Side-chain replacements in a minibinder against a halobacterial Nudix protein

A tryptophan on a short stretch of helix, near a set of strands bearing both hydrophobic and charged side chains, was the most distinctive residue of the site. The target was a Nudix hydrolase domain-containing protein from Halobacteria, and the binder had 68 residues.

Target sequence: MTEFESVAAKVDSHAAVGITNDDGEVLLMNDGSHGWTLIAFPVDPTEDWTAVTRQEAESLLDVTVVLERIETVRRIDFHPESDNDQRFSIYHVIFNASIEGDVVVAESETTTDEDLTLKWFDSVPDNQEDEVADDIERFLEA

Starting binder: SILKLMSEAIKKIYEIFERKGINTPVSINLEDVKEGIVLFTIENLITGKKRSYILPYEEVVKKLDKLL

Modelled complex:
């Protein structure tokens, strides 16, 4: 297995949901590995993206989730520098979504690597990569 | 239903990206303006150059196909 094939096996397409409340806050998750991000799930490109995203979000949040619209679709291409004939693409899709019910959230921004934490934020968390910060900021400017 | 429209739109966007074979990554953003009308923005992720259009939601896929 080439190094390129090893990397390709580790990166996935993702779907995410932006959920806001009446106070203008956005619901973020932290699994200890990526800092605070939108709620996101890996998705096989051949699947029904809306069905998978709704099901995964409802399972995670334990409330009804309604996908309202597609917010963003992004394609990211990869190829090895030594062989331009090999390449693959991943897709990130972000939905605007709403919930019916109350989500259990943390009182602290701190989490452990093994625990999934949810919290409402009124601003972009510190130390985010530009792409992650931009994705979060979309839901704070409404 | 709106969910069916969204799922079909994602599949068509995915197919356009694959069919065009363009090696420049892009980002597409949709913002509601009013019922059924969106602000469609496409960004070249390498250059940061953006284009925006106000059009009905059902017209986004056709517009994207023409732009790519």
């Amino acid at each position: 297995m080439t190094e390129f094939e090893s990397v390709a096996a580790k990166v996935d397409s993702h779907a995410a949901v932006g959920i806001t409340n009446d106070d203008g806050e956005v619901l973020l998750m932290n699994d200890g590995s990526h800092g605070w991000t939108l709620i996101a799930f890996p998705v096989d490109p051949t699947e029904d993206w809306t069905a998978v995203t709704r099901q995964e979000a409802e399972s995670l949040l334990d409330v009804t989730v309604v996908l309202e619209r597609i917010e963003t679709v992004r394609r990211i291409d990869f190829h090895p520098e030594s062989d331009n004939d090999q390449r693959f693409s991943i897709y990130h899709v972000i939905f605007n979504a709403s919930i019916e019910g109350d989500v259990v959230v943390a009182e602290s921004e701190t989490t452990t690597d093994e625990d999934l934490t949810l919290k409402w934020f009124d601003s972009v968390p510190d130390n985010q990569e530009d792409e992650v910060a931009d994705d979060i900021e979309r839901f704070l400017e409404a | 239903s709106i969910l069916k429209l969204m799922s079909e739109a994602i599949k068509k966007i995915y197919e356009i990206f694959e069919r065009k074979g363009i090696n420049t990554p892009v980002s597409i953003n949709l913002e509601d303006v009013k019922e059924g009308i969106v602000l469609f923005t496409i960004e070249n992720l390498i250059t940061g150059k953006k284009r925006s259009y106000i059009l009905p939601y059902e017209e986004v896929v056709k517009k994207l196909d023409k732009l790519l």

All structures were predicted, and every binding outcome was computed from their interfaces rather than measured. Each round altered the template, the best binder up to that point.

Round 1. The replacement p.Leu3Phe enlarged a side chain in the binder's first helix. The starting design had no reliable docked position, so its residues had no assignable contacts. The change was predicted to weaken binding. The variant also lacked a dependable pose, leaving the cause unclear.

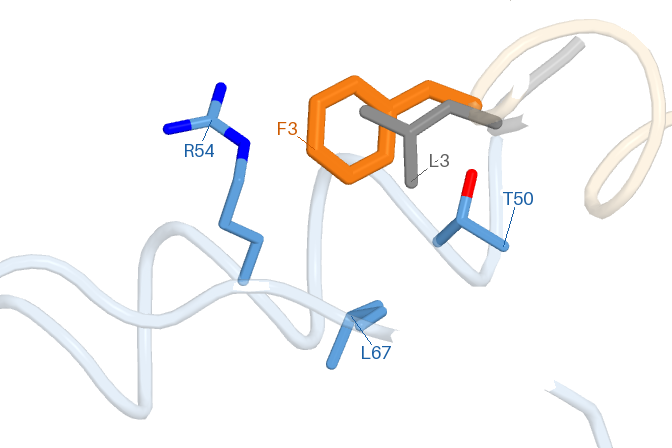
Binder p.Leu3Phe with target Thr50, Arg54 and Leu67; close-ups show the old side chain in gray, the new one in orange and target residues in blue. Dashes in these pictures mark polar contacts in a single prediction; the discussion ignores those that don't recur across predictions.

Round 2. Here p.Ile10Gln made a helix position polar, and p.Thr24Ala trimmed a loop residue. Neither original had known contacts. The modelled interaction got weaker. Docking remained uncertain, and the two effects could not be separated.

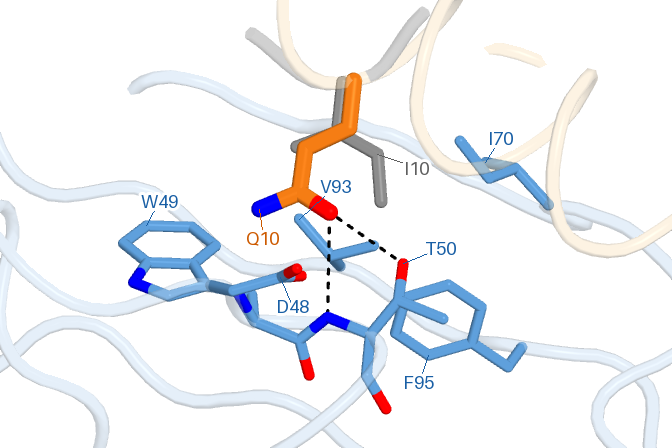
Binder p.Ile10Gln with target Trp49, Ile70, Val93 and Phe95.

Round 3. In the binder's first strand, p.Asn29Asp added a negative charge and p.Asp32Glu lengthened an existing one, both at positions without established partners. The pair was predicted to diminish binding. No trustworthy interface emerged to explain why.

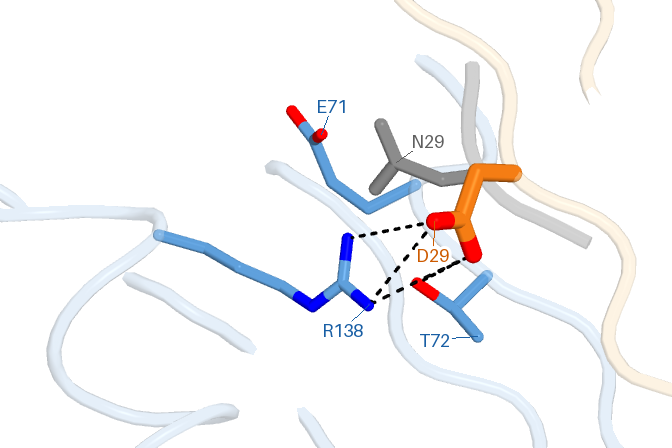
Binder p.Asn29Asp with target Glu71, Thr72 and Arg138.

Round 4. With p.Pro25Trp, a rigid loop residue of unknown contacts gave way to a large aromatic one. Weaker binding was predicted, again without a settled pose.

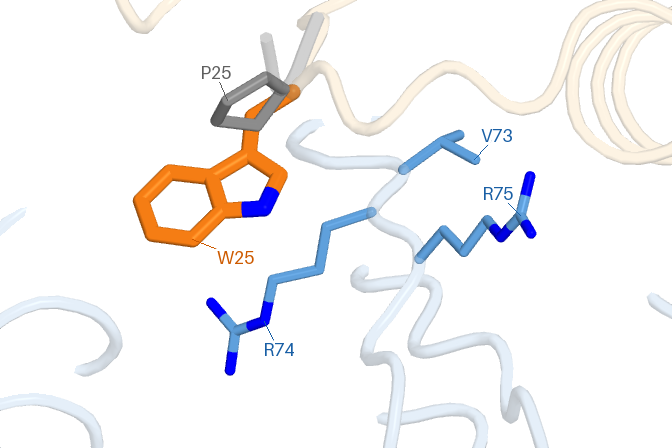
Binder p.Pro25Trp with target Val73, Arg74 and Arg75, the old binder laid onto the new pose.

Round 5. The replacements p.Ser7Thr and p.Ile13Ala added a branch at one helix position and removed bulk at another, neither with defined contacts. Together they were predicted to weaken binding. Placement stayed uncertain, and the starting design remained the template.

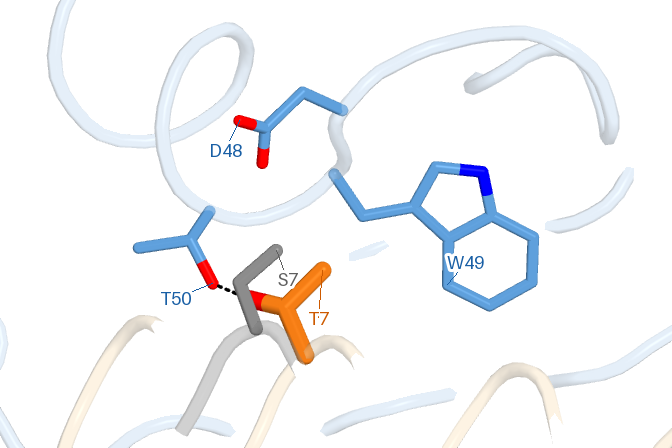
Binder p.Ser7Thr with target Asp48, Trp49 and Thr50.

Round 6. Helix replacement p.Ser7Asn was combined with strand replacement p.Asn29Ser, again at residues with no assigned partners. The modelled interaction got much stronger, and this variant became the template. It docked convincingly: binder Asn7 lay against target Asp48 and hydrogen-bonded to the backbone of target Trp49, while binder Ser29 touched target Arg69. Asparagine's amide may have reached a backbone group that serine and threonine could not, although neither replacement was tested alone.

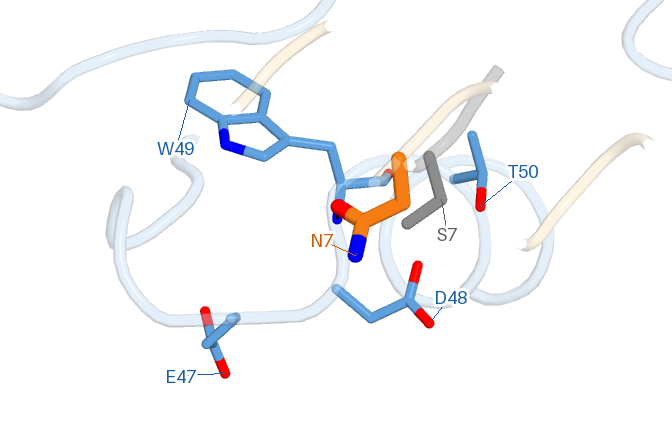
Binder p.Ser7Asn with target Glu47, Asp48, Trp49 and Thr50.

Round 7. This round joined p.Leu3Phe to the charge reversal p.Glu18Lys. Binder Leu3 had rested on target Thr50, Arg54 and Leu67, with a backbone hydrogen bond to Thr50, and binder Glu18 had hydrogen-bonded to target Tyr91. The combination was predicted to diminish binding sharply, and the reliable pose vanished. Phenylalanine may have been too bulky, or lysine may have been repelled by nearby target Arg75.

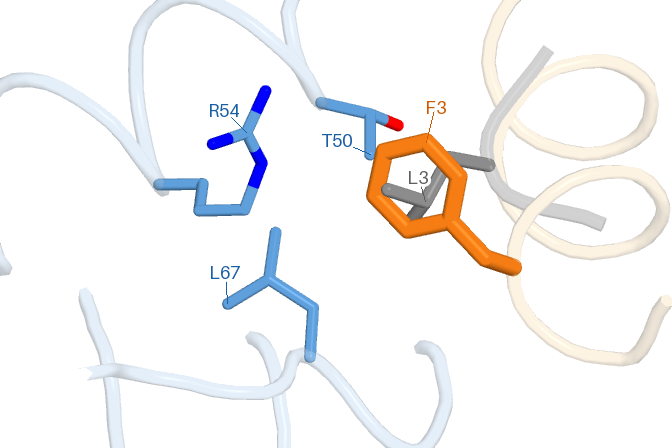
Binder p.Leu3Phe with target Thr50, Arg54 and Leu67.

Round 8. The replacement p.Lys11Gly removed a helix side chain that had lain on target Trp49 and hydrogen-bonded to the backbone of target Thr46 and Glu47. Alongside it, p.Leu45Phe enlarged a loop residue touching target Thr72. The modelled interaction got far weaker. Binder Phe45 additionally reached target Arg138, but Gly11 made no lasting contact, and the binder's Tyr14 and Ser27 lost hydrogen bonds. Losing the lysine for a helix-destabilizing glycine was a plausible but unproven cause.

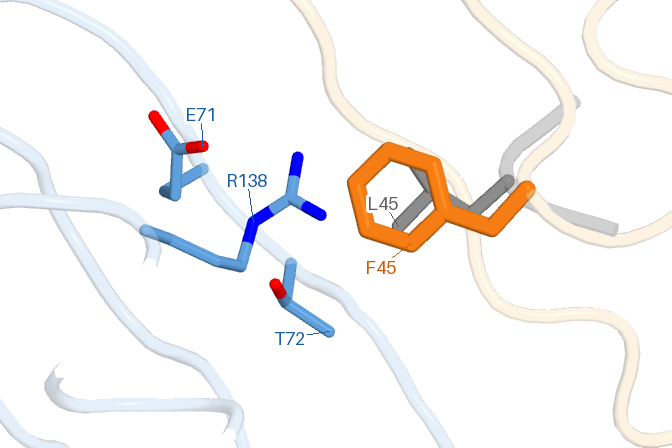
Binder p.Leu45Phe with target Glu71, Thr72 and Arg138.

Round 9. Adjacent loop residues changed through p.Ile22Leu and p.Asn23Pro. Binder Ile22 had only grazed target Arg75, whereas Asn23 had leaned on it and hydrogen-bonded to its backbone. A large loss of binding was predicted. Pro23 still touched that arginine, Leu22 had no steady partner, and several helix contacts disappeared. Proline cannot donate a hydrogen bond and restricts the backbone, which may have displaced the helix.

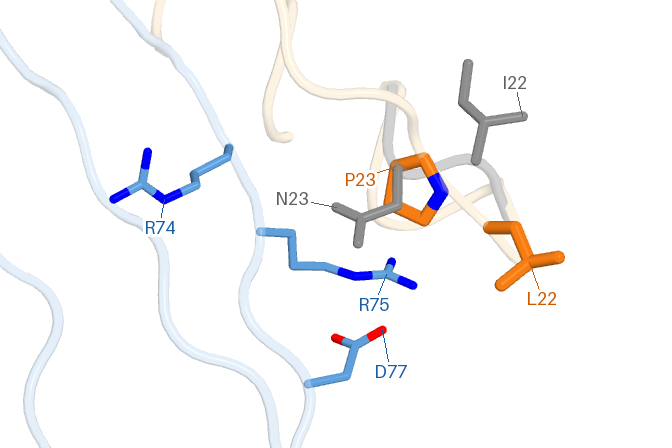
Binder p.Asn23Pro and p.Ile22Leu with target Arg74, Arg75 and Asp77.

Round 10. The replacements were p.Tyr14Arg in the helix and p.Ile28Val in the strand. Binder Tyr14 had contacted target Trp49, Val73, Tyr91 and Val93 and hydrogen-bonded to the His92 backbone. Binder Ile28 had paired with target Ile70 through the backbone and rested against it. The pair was predicted to weaken binding. Val28 kept those contacts, while Arg14 left both target valines and bonded to the backbone of target Pro45. Binder Lys11 lost its hydrogen bonds. A charged group may have suited this hydrophobic patch poorly.

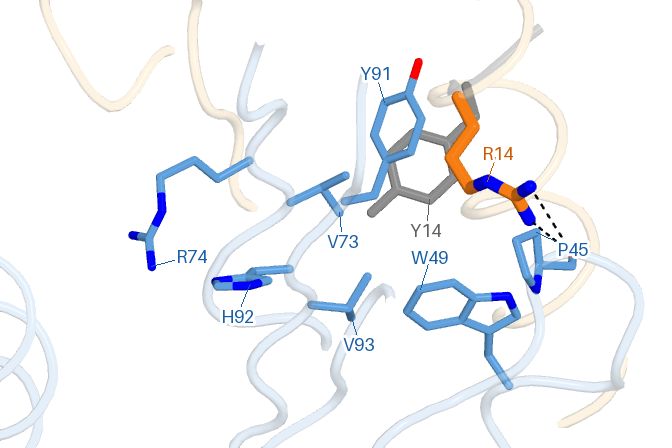
Binder p.Tyr14Arg with target Pro45, Trp49, Val73, Tyr91 and Val93.

Round 11. The single replacement p.Tyr14Ile removed the same ring from among the target's aromatic residues and valines, along with its hydrogen bond. This was predicted to boost binding, and it was carried forward. Binder Ile14 sat against target Trp49 and Tyr91. The binder's Phe17 and Glu18 gained packing with target Tyr91, and its Met6 moved from target Thr50 to Phe95, though its Leu3 lost some packing. The compact side chain probably let the helix settle more snugly.

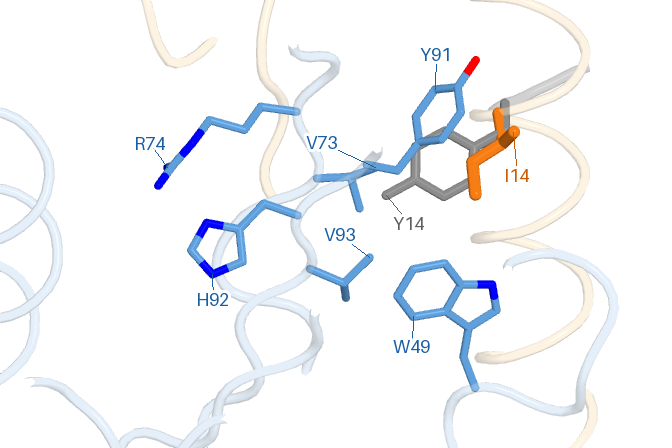
Binder p.Tyr14Ile with target Trp49, Val73, Tyr91 and Val93.

Round 12. With p.Glu18Asp, the helix residue that touched and hydrogen-bonded to target Tyr91 was shortened. Predicted binding was essentially unchanged, and the template stayed. Binder Asp18 only brushed target Arg75 and Tyr91, while binder Asn23 gained a hydrogen bond to target Asp77. The glutamate's bond thus seemed dispensable, or its loss was offset.

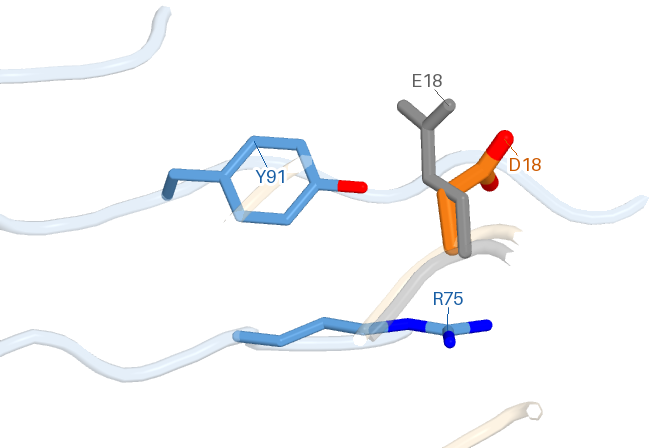
Binder p.Glu18Asp with target Arg75 and Tyr91.

Round 13. Next, p.Ile14Trp put a double ring where isoleucine had met target Trp49 and Tyr91. The modelled interaction got much weaker. Binder Trp14 retained only target Tyr91, and binder Lys11 no longer lay against target Thr46 or Trp49. The indole was probably too large, consistent with isoleucine's advantage over tyrosine.

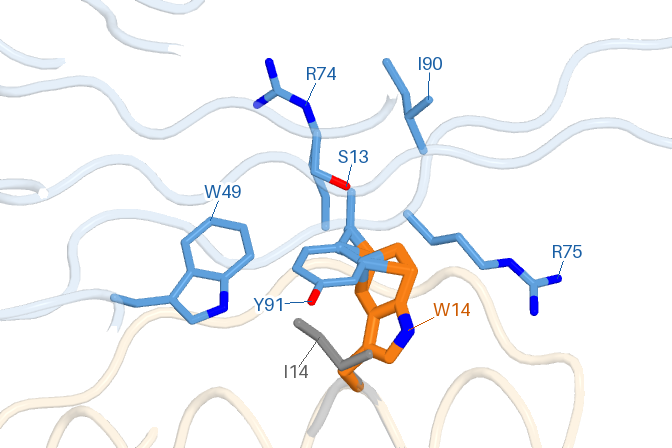
Binder p.Ile14Trp with target Trp49, Arg74, Arg75 and Tyr91.

Round 14. The replacement p.Phe17Asp exchanged a helix ring spanning target Val73, Arg74, Arg75 and Tyr91 for a small acid. It was predicted to diminish binding. Binder Asp17 formed a salt bridge with target Arg75 and a hydrogen bond to Tyr91, but lost Val73 and Arg74, and binder Glu18 lost its own bond to the tyrosine. The new polar contacts apparently did not repay the lost nonpolar coverage.

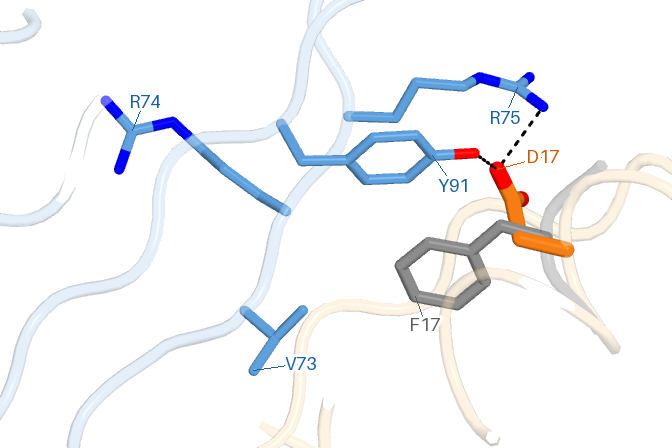
Binder p.Phe17Asp with target Val73, Arg74, Arg75 and Tyr91.

Round 15. Here p.Ile13Val shortened a helix residue touching target Val73, and p.Ser29Asn restored the original strand residue beside target Arg69. The two were predicted to strengthen binding, and both entered the template. Each kept its partner. Binder Leu3 regained target Leu67, while binder Ser27 lost a hydrogen bond to the backbone of target Glu71. These shifts did not clearly explain the gain, but the surviving pose suggested that Asn7 had mattered more than Ser29 in round 6.

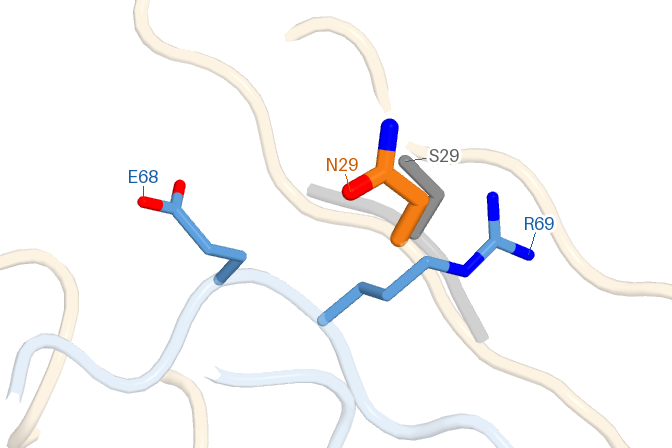
Binder p.Ser29Asn with target Glu68 and Arg69.

Round 16. The replacements p.Leu3Glu and p.Glu18Asp were made together. Binder Leu3 had touched target Thr50 and Leu67, and Glu18 had bonded to target Tyr91. The modelled interaction was about as strong as before, so neither was kept. Binder Glu3 held on to target Thr50 and traded Leu67 for a salt bridge with Arg54, while Asp18 scarcely reached the target tyrosine. Charge pairing may have offset the lost hydrophobic contact.

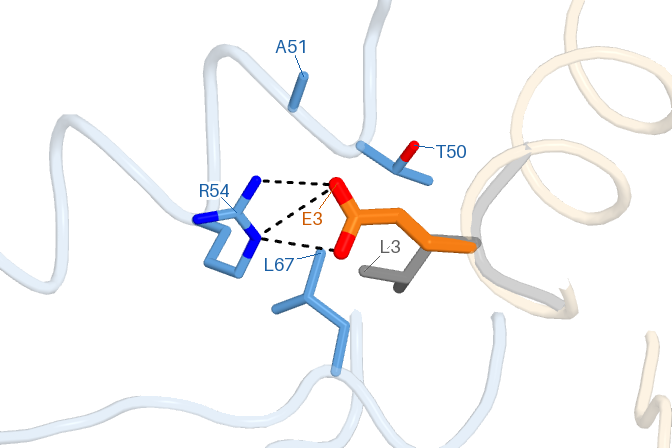
Binder p.Leu3Glu with target Thr50, Arg54 and Leu67.

Round 17. Positive charges entered through p.Val26Lys and p.Leu45Lys. Binder Val26 had paired backbone to backbone with target Val73, and Leu45 had touched target Thr72. The pair was predicted to weaken binding greatly, and no dependable pose remained. Lysine may have disturbed the strand pairing or been repelled by target Arg74 and Arg138.

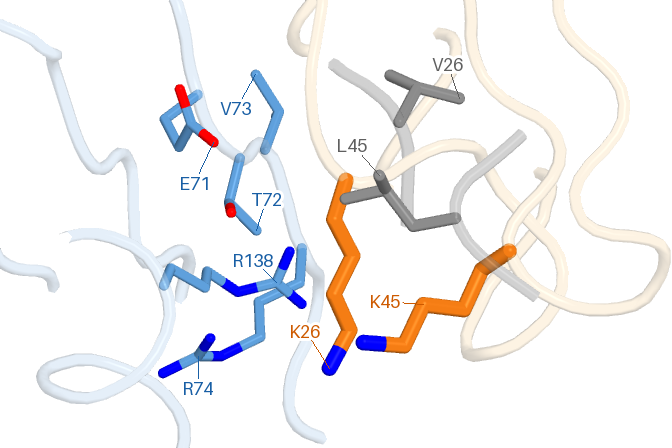
Binder p.Val26Lys and p.Leu45Lys with target Thr72, Val73, Arg74 and Arg138, the variant laid onto the earlier design's pose.

The best design came from round 15 and differed from the start by p.Ser7Asn, p.Ile13Val and p.Tyr14Ile. Its interface was modelled with confidence, and its predicted binding was far stronger.

Final binder: SILKLMNEAIKKVIEIFERKGINTPVSINLEDVKEGIVLFTIENLITGKKRSYILPYEEVVKKLDKLL

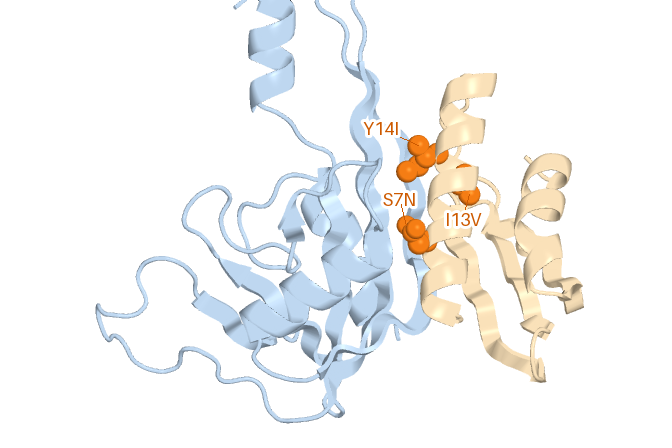
The final complex, with the target in pale blue, the binder in pale orange and side chains that differ from the start as orange spheres.

The predictions favored a binder whose strand paired with target Ile70 and Val73 through binder positions 28 and 26, while its helix covered target Trp49, Tyr91, Val93 and Phe95. The hydrophobic face comprised binder Met6, Ile10, Val13, a compact aliphatic residue at 14 and an aromatic ring at 17. At its edges, the favored designs used Asn7 and Lys11 to hydrogen-bond to the target backbone between Thr46 and Trp49, and Asn23 to reach target Asp77. Binder position 3 tolerated leucine or glutamate, and position 18 either acid.

The predictions disfavored phenylalanine at binder position 3, tryptophan at 14 and aspartate at 17. Evidence from paired replacements only also argued against glycine at 11, arginine at 14, proline at 23, and lysine at 18, 26 or 45, near the target's arginines.